The starting design is a 92-residue minibinder directed at L-2-amino-thiazoline-4-carboxylic acid hydrolase from a Candidatus Aenigmatarchaeota archaeon. All structures and effects on binding described here are computational predictions, not measurements.

Target sequence: MDSLEIEKKYIEERVKVLRALEKSSGKKIIDRAADEKKRLIEKRIKEEYKNIIPVNMDQFFKIIFSDFEGINRITNFTVLEKTKNHLKVRMNKCWYAEIYRKLKAEDIGLKMVCMMDPVMNKALNPKIKMSRPKKLMLGHDCCIFEYWLKE

Starting binder sequence: KESDEDRKDNLKDILAALVRMAKLFDLMVEPDDRDDNPDHPEYEKFTRRIEQVIETFKRLFSDKGYDEDSLLRAAMFLFDQTDHLPMRAPVV

Co-folded model of the target and the binder:
Amino acid sequence: MDSLEIEKKYIEERVKVLRALEKSSGKKIIDRAADEKKRLIEKRIKEEYKNIIPVNMDQFFKIIFSDFEGINRITNFTVLEKTKNHLKVRMNKCWYAEIYRKLKAEDIGLKMVCMMDPVMNKALNPKIKMSRPKKLMLGHDCCIFEYWLKE
Amino acid sequence: KESDEDRKDNLKDILAALVRMAKLFDLMVEPDDRDDNPDHPEYEKFTRRIEQVIETFKRLFSDKGYDEDSLLRAAMFLFDQTDHLPMRAPVV
């Protein structure tokens, strides 16, 4: 079976588990799940990239936008600006946003996917600041990612 | 505030989802990999972890004073384990 199809099925089941927990414990349990995922993501990033942290902007771009299998299948993006201190990217497609919106679970997708990006960014280099004024997960026409590296 | 019947329905839904997640691992194992190692270490390890989570959920739900934090940690442990499958698709 294709790896993205398997991941899609895992997302569907994770949403079902989280919805059942929400029904049992209230809406705040999704925030608590997101908090736990933030801790797990921070640990994984620091372990995986320990030999190059803190990263420069070029390394950061490769890690977030180019350096993992399937990136071209889950996203369609254009680099609007890339310097050693500034990165701006427009993303017209997000596979995660398509799935979570189809499941009517954008609230979960925002917290469990989109809001993990700042955690990854900080783990890779705390001097990189991020702005995301547009998000496909929220029904906007694209994502806009903007990053600044402070010296 | 959740009734006992609502709690049992939620447990049923959670257990069904966990069983389906365990079955997804079978679909990830390539036929040639299975032929090379009938006791594939990642498959057996993953299946045992799923079974432990399922038994943890059953025990916690049968104890009517169950701890929401323990349920959440068990679910998030499982979600993290499925992030370690051969497909590398980090959070974007």

The binder lays its first and third helices against a mostly helical face of the target. On helix 1, I14 rests on target A20 and L21, while M21, L24 and M28 gather around target Y10. On helix 3, L72 lies against target I29, R32 and A33, and F79 against target R14, V17 and L18. Salt bridges link binder R20 to target E13, binder E68 and D69 to target R32, and binder D83 to target R14 and R44.

Each variant alters the binder and is compared with the parent, the best design up to that point.

## Variant 1

Together, E68->D, T82->H and D83->E on helix 3 are predicted to be neutral. The shorter D68 gives up the salt bridge to target R32 and hydrogen-bonds to target S24 and S25. H82 stays on target Y10 but trades a hydrogen bond to target R14 for one to target E7. E83 pairs with target K37 in place of R44, keeping R14. The binder shifts, apparently exchanging polar contacts for others of similar worth, and the parent is retained.

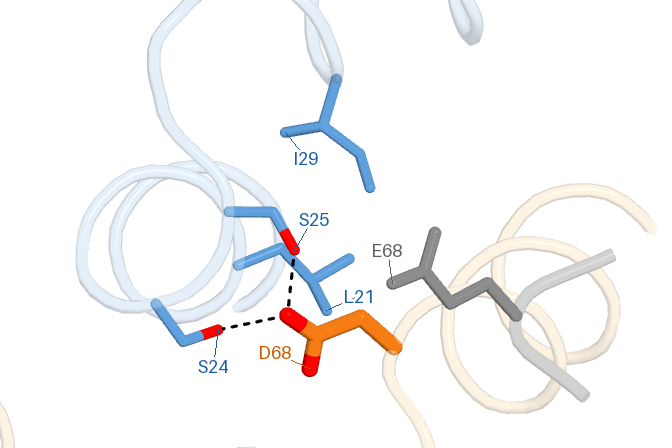
E68->D near target L21, S24 and S25, with the old binder overlaid on the new pose, the old side chain gray, the new one orange and target residues blue. Only one of the repeated predictions is pictured each time, with dashes for its possible hydrogen bonds; the description keeps to bonds found in a majority of the models.

## Variant 2

Predicted affinity is essentially unchanged by E2->V and Y66->R in loops and E68->Q on helix 3. V2 still touches target S24, without the glutamate's hydrogen bond, and R66 loses the tyrosine's marginal contact there. Q68 only grazes target S25 and I29 and, being uncharged, forms no salt bridge with target R32. That bridge again appears dispensable. The parent stands.

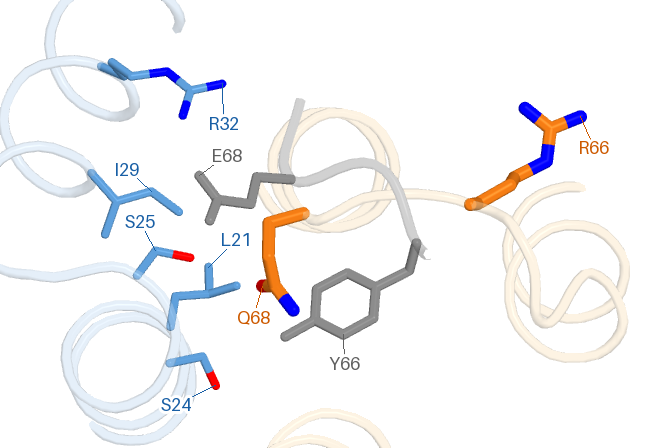
E68->Q and Y66->R, with target S24, S25 and R32.

## Variant 3

The single replacement P31->L on helix 1 is predicted to boost binding. Proline makes no lasting contact, whereas leucine reaches target D2 and I6. Nearby, binder L24 gains target I6, and binder M28 gains target S3 and E7. The likely benefit is a longer stretch of packing along the target's first helix, perhaps helped by leucine's greater helical preference. This variant becomes the parent.

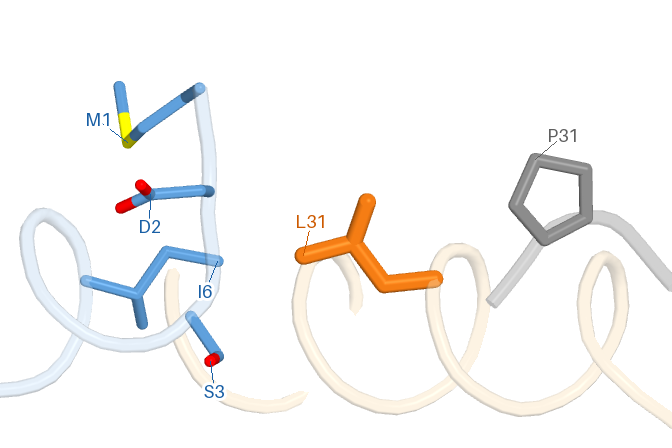
P31->L beside target D2, S3 and I6, with the old binder overlaid on the new pose.

## Variant 4

With E2->L in the N-terminal loop and L72->F on helix 3, predicted affinity increases. L2 extends the contact with target S24 to K23. F72 keeps target I29, R32 and A33 and adds L21, suggesting that the larger ring fills this mostly nonpolar site more completely. The binder also shifts, and its N10 gains a hydrogen bond to target S24. The gain cannot be assigned to either replacement alone, and both are carried forward.

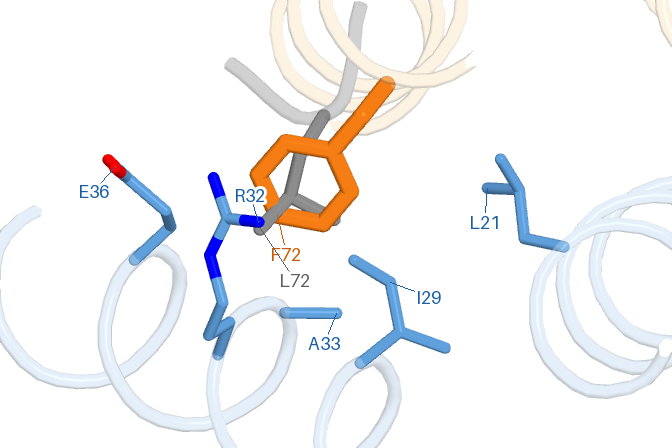
L72->F among target L21, I29, R32 and A33.

## Variant 5

F25->Y on helix 1 is predicted to be deleterious. Both residues hydrogen-bond to target Y10 through the backbone, so the contacts do not explain the loss. The parent keeps F25.

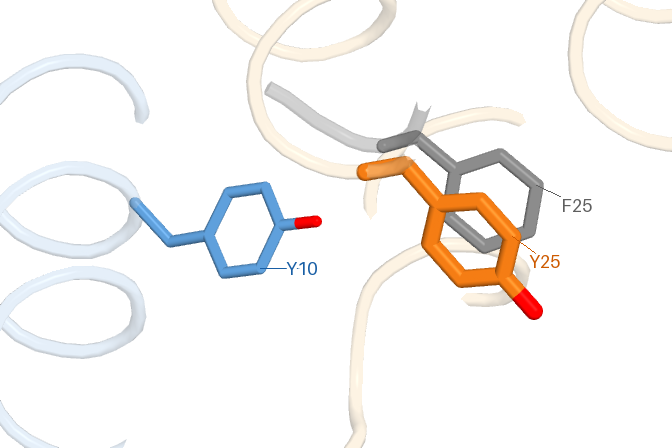
F25->Y near target Y10.

## Variant 6

Combining R20->K on helix 1, F72->Y on helix 3 and V92->E at the C-terminus is predicted to diminish binding. K20 preserves the salt bridge to target E13, while E92 loses the valine's contact with target Y49. Y72 gains hydrogen bonds to target R32 and E36 but leaves target A33. A hydroxyl may suit this site less well than plain hydrocarbon, although the other replacements could be responsible. None is kept.

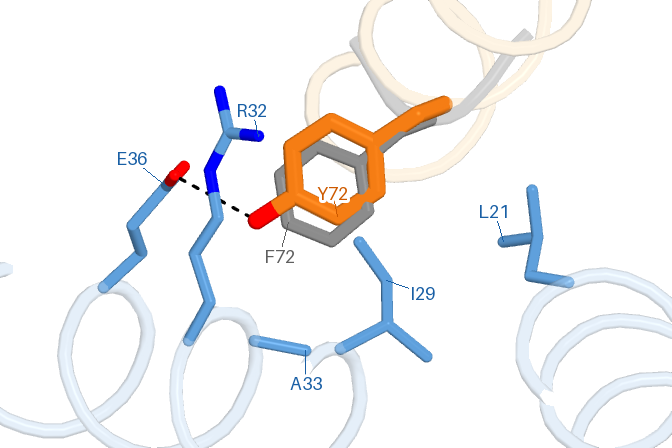
F72->Y with target L21, R32, A33 and E36.

## Variant 7

Predicted affinity decreases with M87->Q in the C-terminal loop. Methionine lies against target I74, while the similarly sized but polar glutamine only brushes target F68. Elsewhere, binder F72 loses target L21. Reduced nonpolar packing is a plausible cause, though the partner of M87 varies among the models. The parent is unchanged.

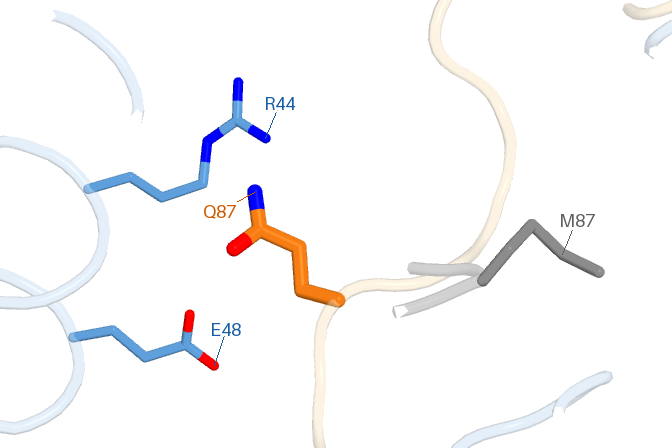
M87->Q with target R44 and E48, the old binder overlaid on the new pose.

## Variant 8

A17->R on helix 1, with F72->S and F79->Y on helix 3, is predicted to diminish binding sharply. Where alanine scarcely meets the target, R17 forms a salt bridge with target E13 but also approaches the like-charged target K16. S72 gives up all the ring's packing, leaving a hydrogen bond to target S25. Y79 loses target V17 and touches target A33 and M112 as the binder shifts. Emptying the site at position 72 is a likely contributor, though not tested alone. The variant is discarded.

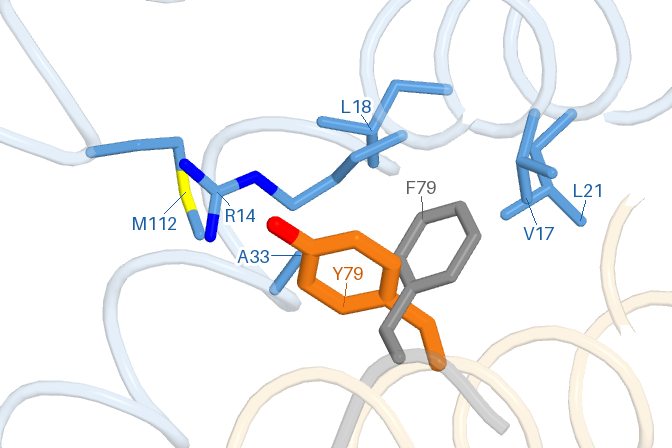
F79->Y among target R14, V17, L18 and M112, with the old binder overlaid on the new pose.

## Variant 9

D80->S on helix 3 is predicted to be neutral. Serine loses the aspartate's packing on target L40 and its salt bridge with target R44, keeping only the backbone hydrogen bond to R44. The acidic side chain therefore seems to add little, perhaps because water competes for both charges. D80 remains in the parent.

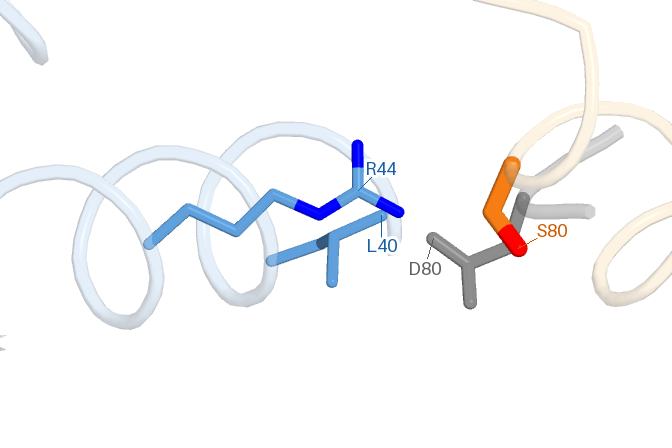
D80->S beside target L40 and R44.

## Variant 10

The set of D36->N in a loop and D69->E and T82->L on helix 3 is predicted to be beneficial. Position 36 has no stable target contact before or after, and E69 preserves the salt bridge with target R32. L82 gives up hydrogen bonding to target R14 and presents a larger nonpolar surface to target Y10. The binder shifts, bringing its M21 onto target Y10 and V17 and its L24 onto target I6. Better packing around target Y10 may explain the gain, but no single replacement is isolated. All three enter the new parent.

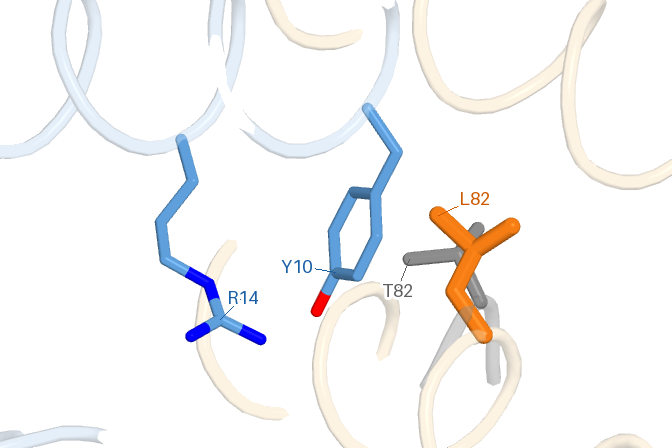
T82->L with target Y10 and R14.

## Variant 11

E5->Q and I14->M, both on helix 1, are together predicted to diminish binding. Position 5 stays clear of the target, and M14 touches target A20 and L21 just as isoleucine does. Further along, however, binder N10, M21 and L24 lose contacts with target S24, V17 and I6, respectively. The flexible methionine may seat the helix less well. The parent is retained.

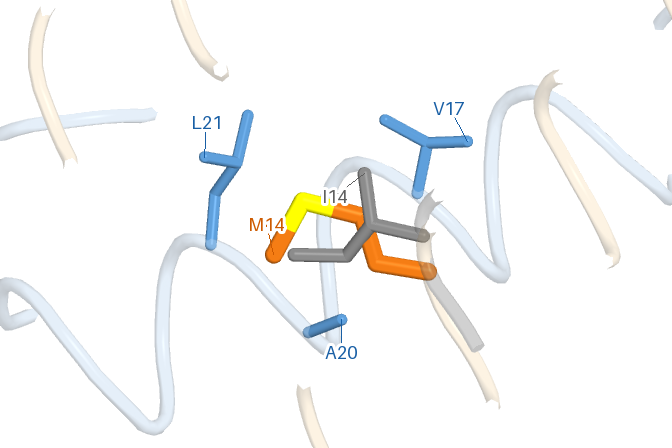
I14->M near target V17, A20 and L21.

## Variant 12

When I14->V on helix 1 is combined with F79->L on helix 3 and A89->V in the C-terminal loop, predicted affinity decreases. V14 keeps target A20 and L21, and V89 makes fuller contact with target I74. L79 retains target R14 and M112 but loses the ring's contacts with target Y10, V17 and L18. Underfilling this broad site is the most visible candidate for the loss, though the other replacements may share in it. None is adopted.

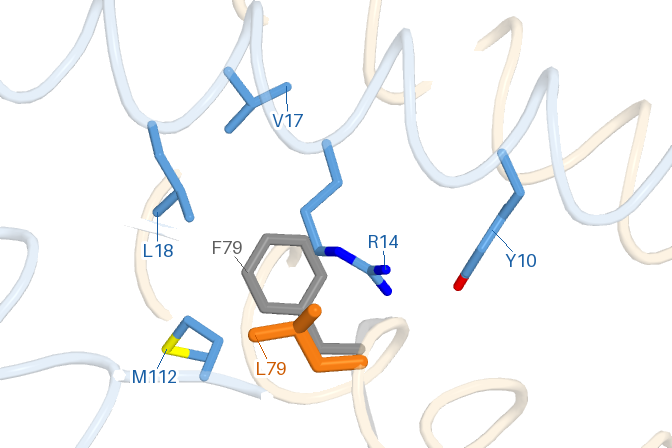
F79->L among target Y10, R14, V17, L18 and M112.

## Variant 13

M21->K on helix 1 and E69->Y on helix 3 are jointly predicted to be strongly deleterious. The complex can no longer be modelled reliably, so the new contacts are unknown. In the parent, M21 lies against target Y10, E13 and V17, and E69 pairs with target R32. Burying a lysine charge could be costly, and tyrosine cannot form the salt bridge, but these effects cannot be separated. The parent stands.

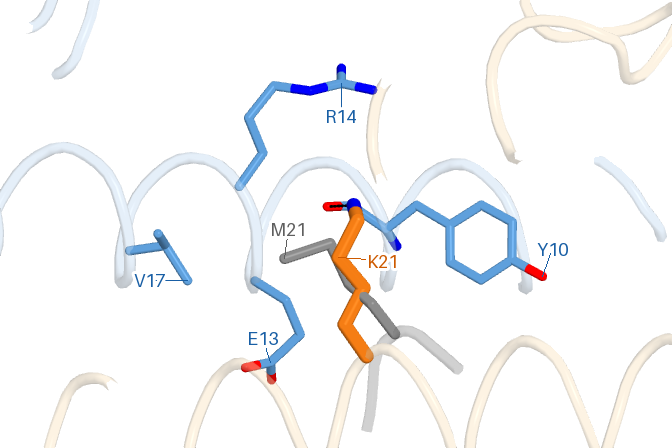
M21->K with target Y10, E13, R14 and V17.

## Variant 14

L18->I on helix 1 leaves predicted affinity about the same. Leucine rests on target V17, which isoleucine only skims, and binder M21 also loses that contact. This modest change in nonpolar shape appears tolerated. The parent keeps L18.

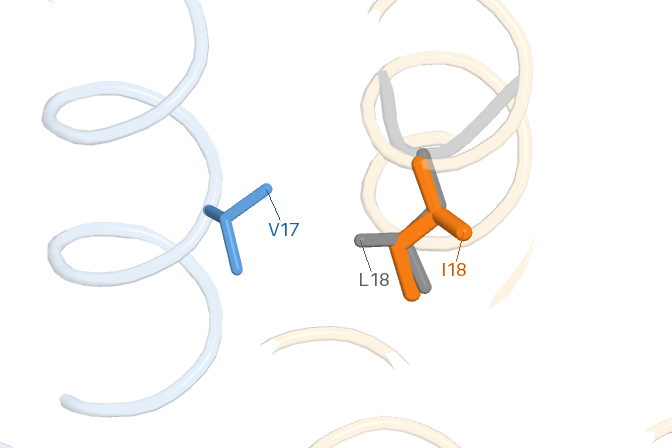
L18->I beside target V17.

## Variant 15

I14->M on helix 1, this time with E68->N and H84->E on helix 3, is predicted to be deleterious. M14 adds target V17 to its contacts, and N68 adds hydrogen bonds to target S24. E84 loses the histidine's packing and hydrogen bond with target R44 and touches target L40 instead. Binder N10, M21 and L24 lose the same contacts as in variant 11, which points toward the shared methionine without proving it responsible. The variant is set aside.

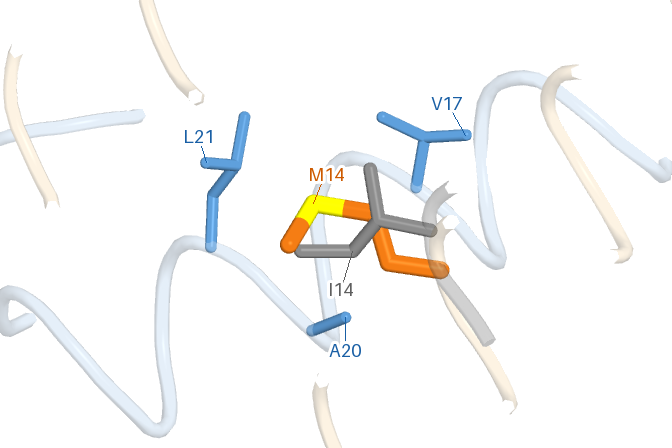
I14->M with target V17, A20 and L21.

## Variant 16

M28->L on helix 1, with A89->Y and V92->R in the C-terminal loop, is predicted to be neutral. L28 maintains the contact with target I6, although binder L31 loses it. Y89 finds no stable partner where alanine grazes target I74, and R92 trades packing on target M91 for glancing contacts with target Y96 and V113. These two loop positions seem to contribute little here, and the parent is retained.

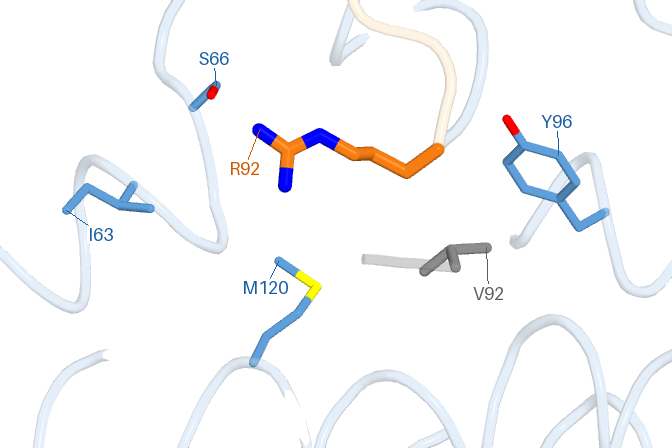
V92->R with target I63, S66, Y96 and M120, the old binder overlaid on the new pose.

## The resulting design

The best design is variant 10, carrying E2->L, P31->L, D36->N, D69->E, L72->F and T82->L. Its interface is modelled with confidence, and its predicted binding is far better than that of the starting design.

Final binder sequence: KLSDEDRKDNLKDILAALVRMAKLFDLMVELDDRDNNPDHPEYEKFTRRIEQVIETFKRLFSDKGYDEESLFRAAMFLFDQLDHLPMRAPVV

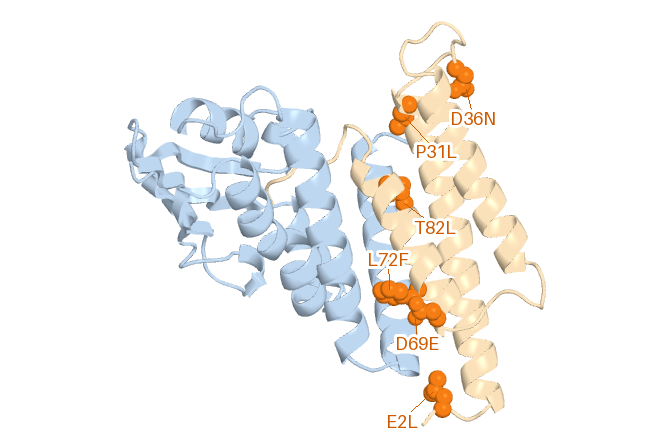
The final complex, with the target pale blue, the binder pale orange and side chains that differ from the start as orange spheres.

## What the target favors

The predictions favor broad nonpolar packing from both binder helices. On helix 1, I14 covers target A20 and L21, M21 covers target Y10 and V17, and L24, M28 and L31 gather around target I6. On helix 3, they favor phenylalanine at 72 against target L21, I29 and A33, phenylalanine at 79 against target R14, V17 and L18, and leucine at 82 against target Y10. Of the gains, only that from L31 is established by a single replacement.

Complementary charges accompany this packing, with binder R20 at target E13, binder E69 at target R32, and binder D83 at target R14 and K37. Not every salt bridge matters, since those from binder positions 68 and 80 can be lost with little predicted effect.

The predictions argue directly against tyrosine at binder position 25 and glutamine at 87. Less certainly, because the replacements come in combinations, they disfavor methionine or valine at 14, lysine at 21, tyrosine at 69, serine or tyrosine at 72, and leucine or tyrosine at 79. Overall, they favor filling the nonpolar sites over adding hydrogen bonds or charges within them.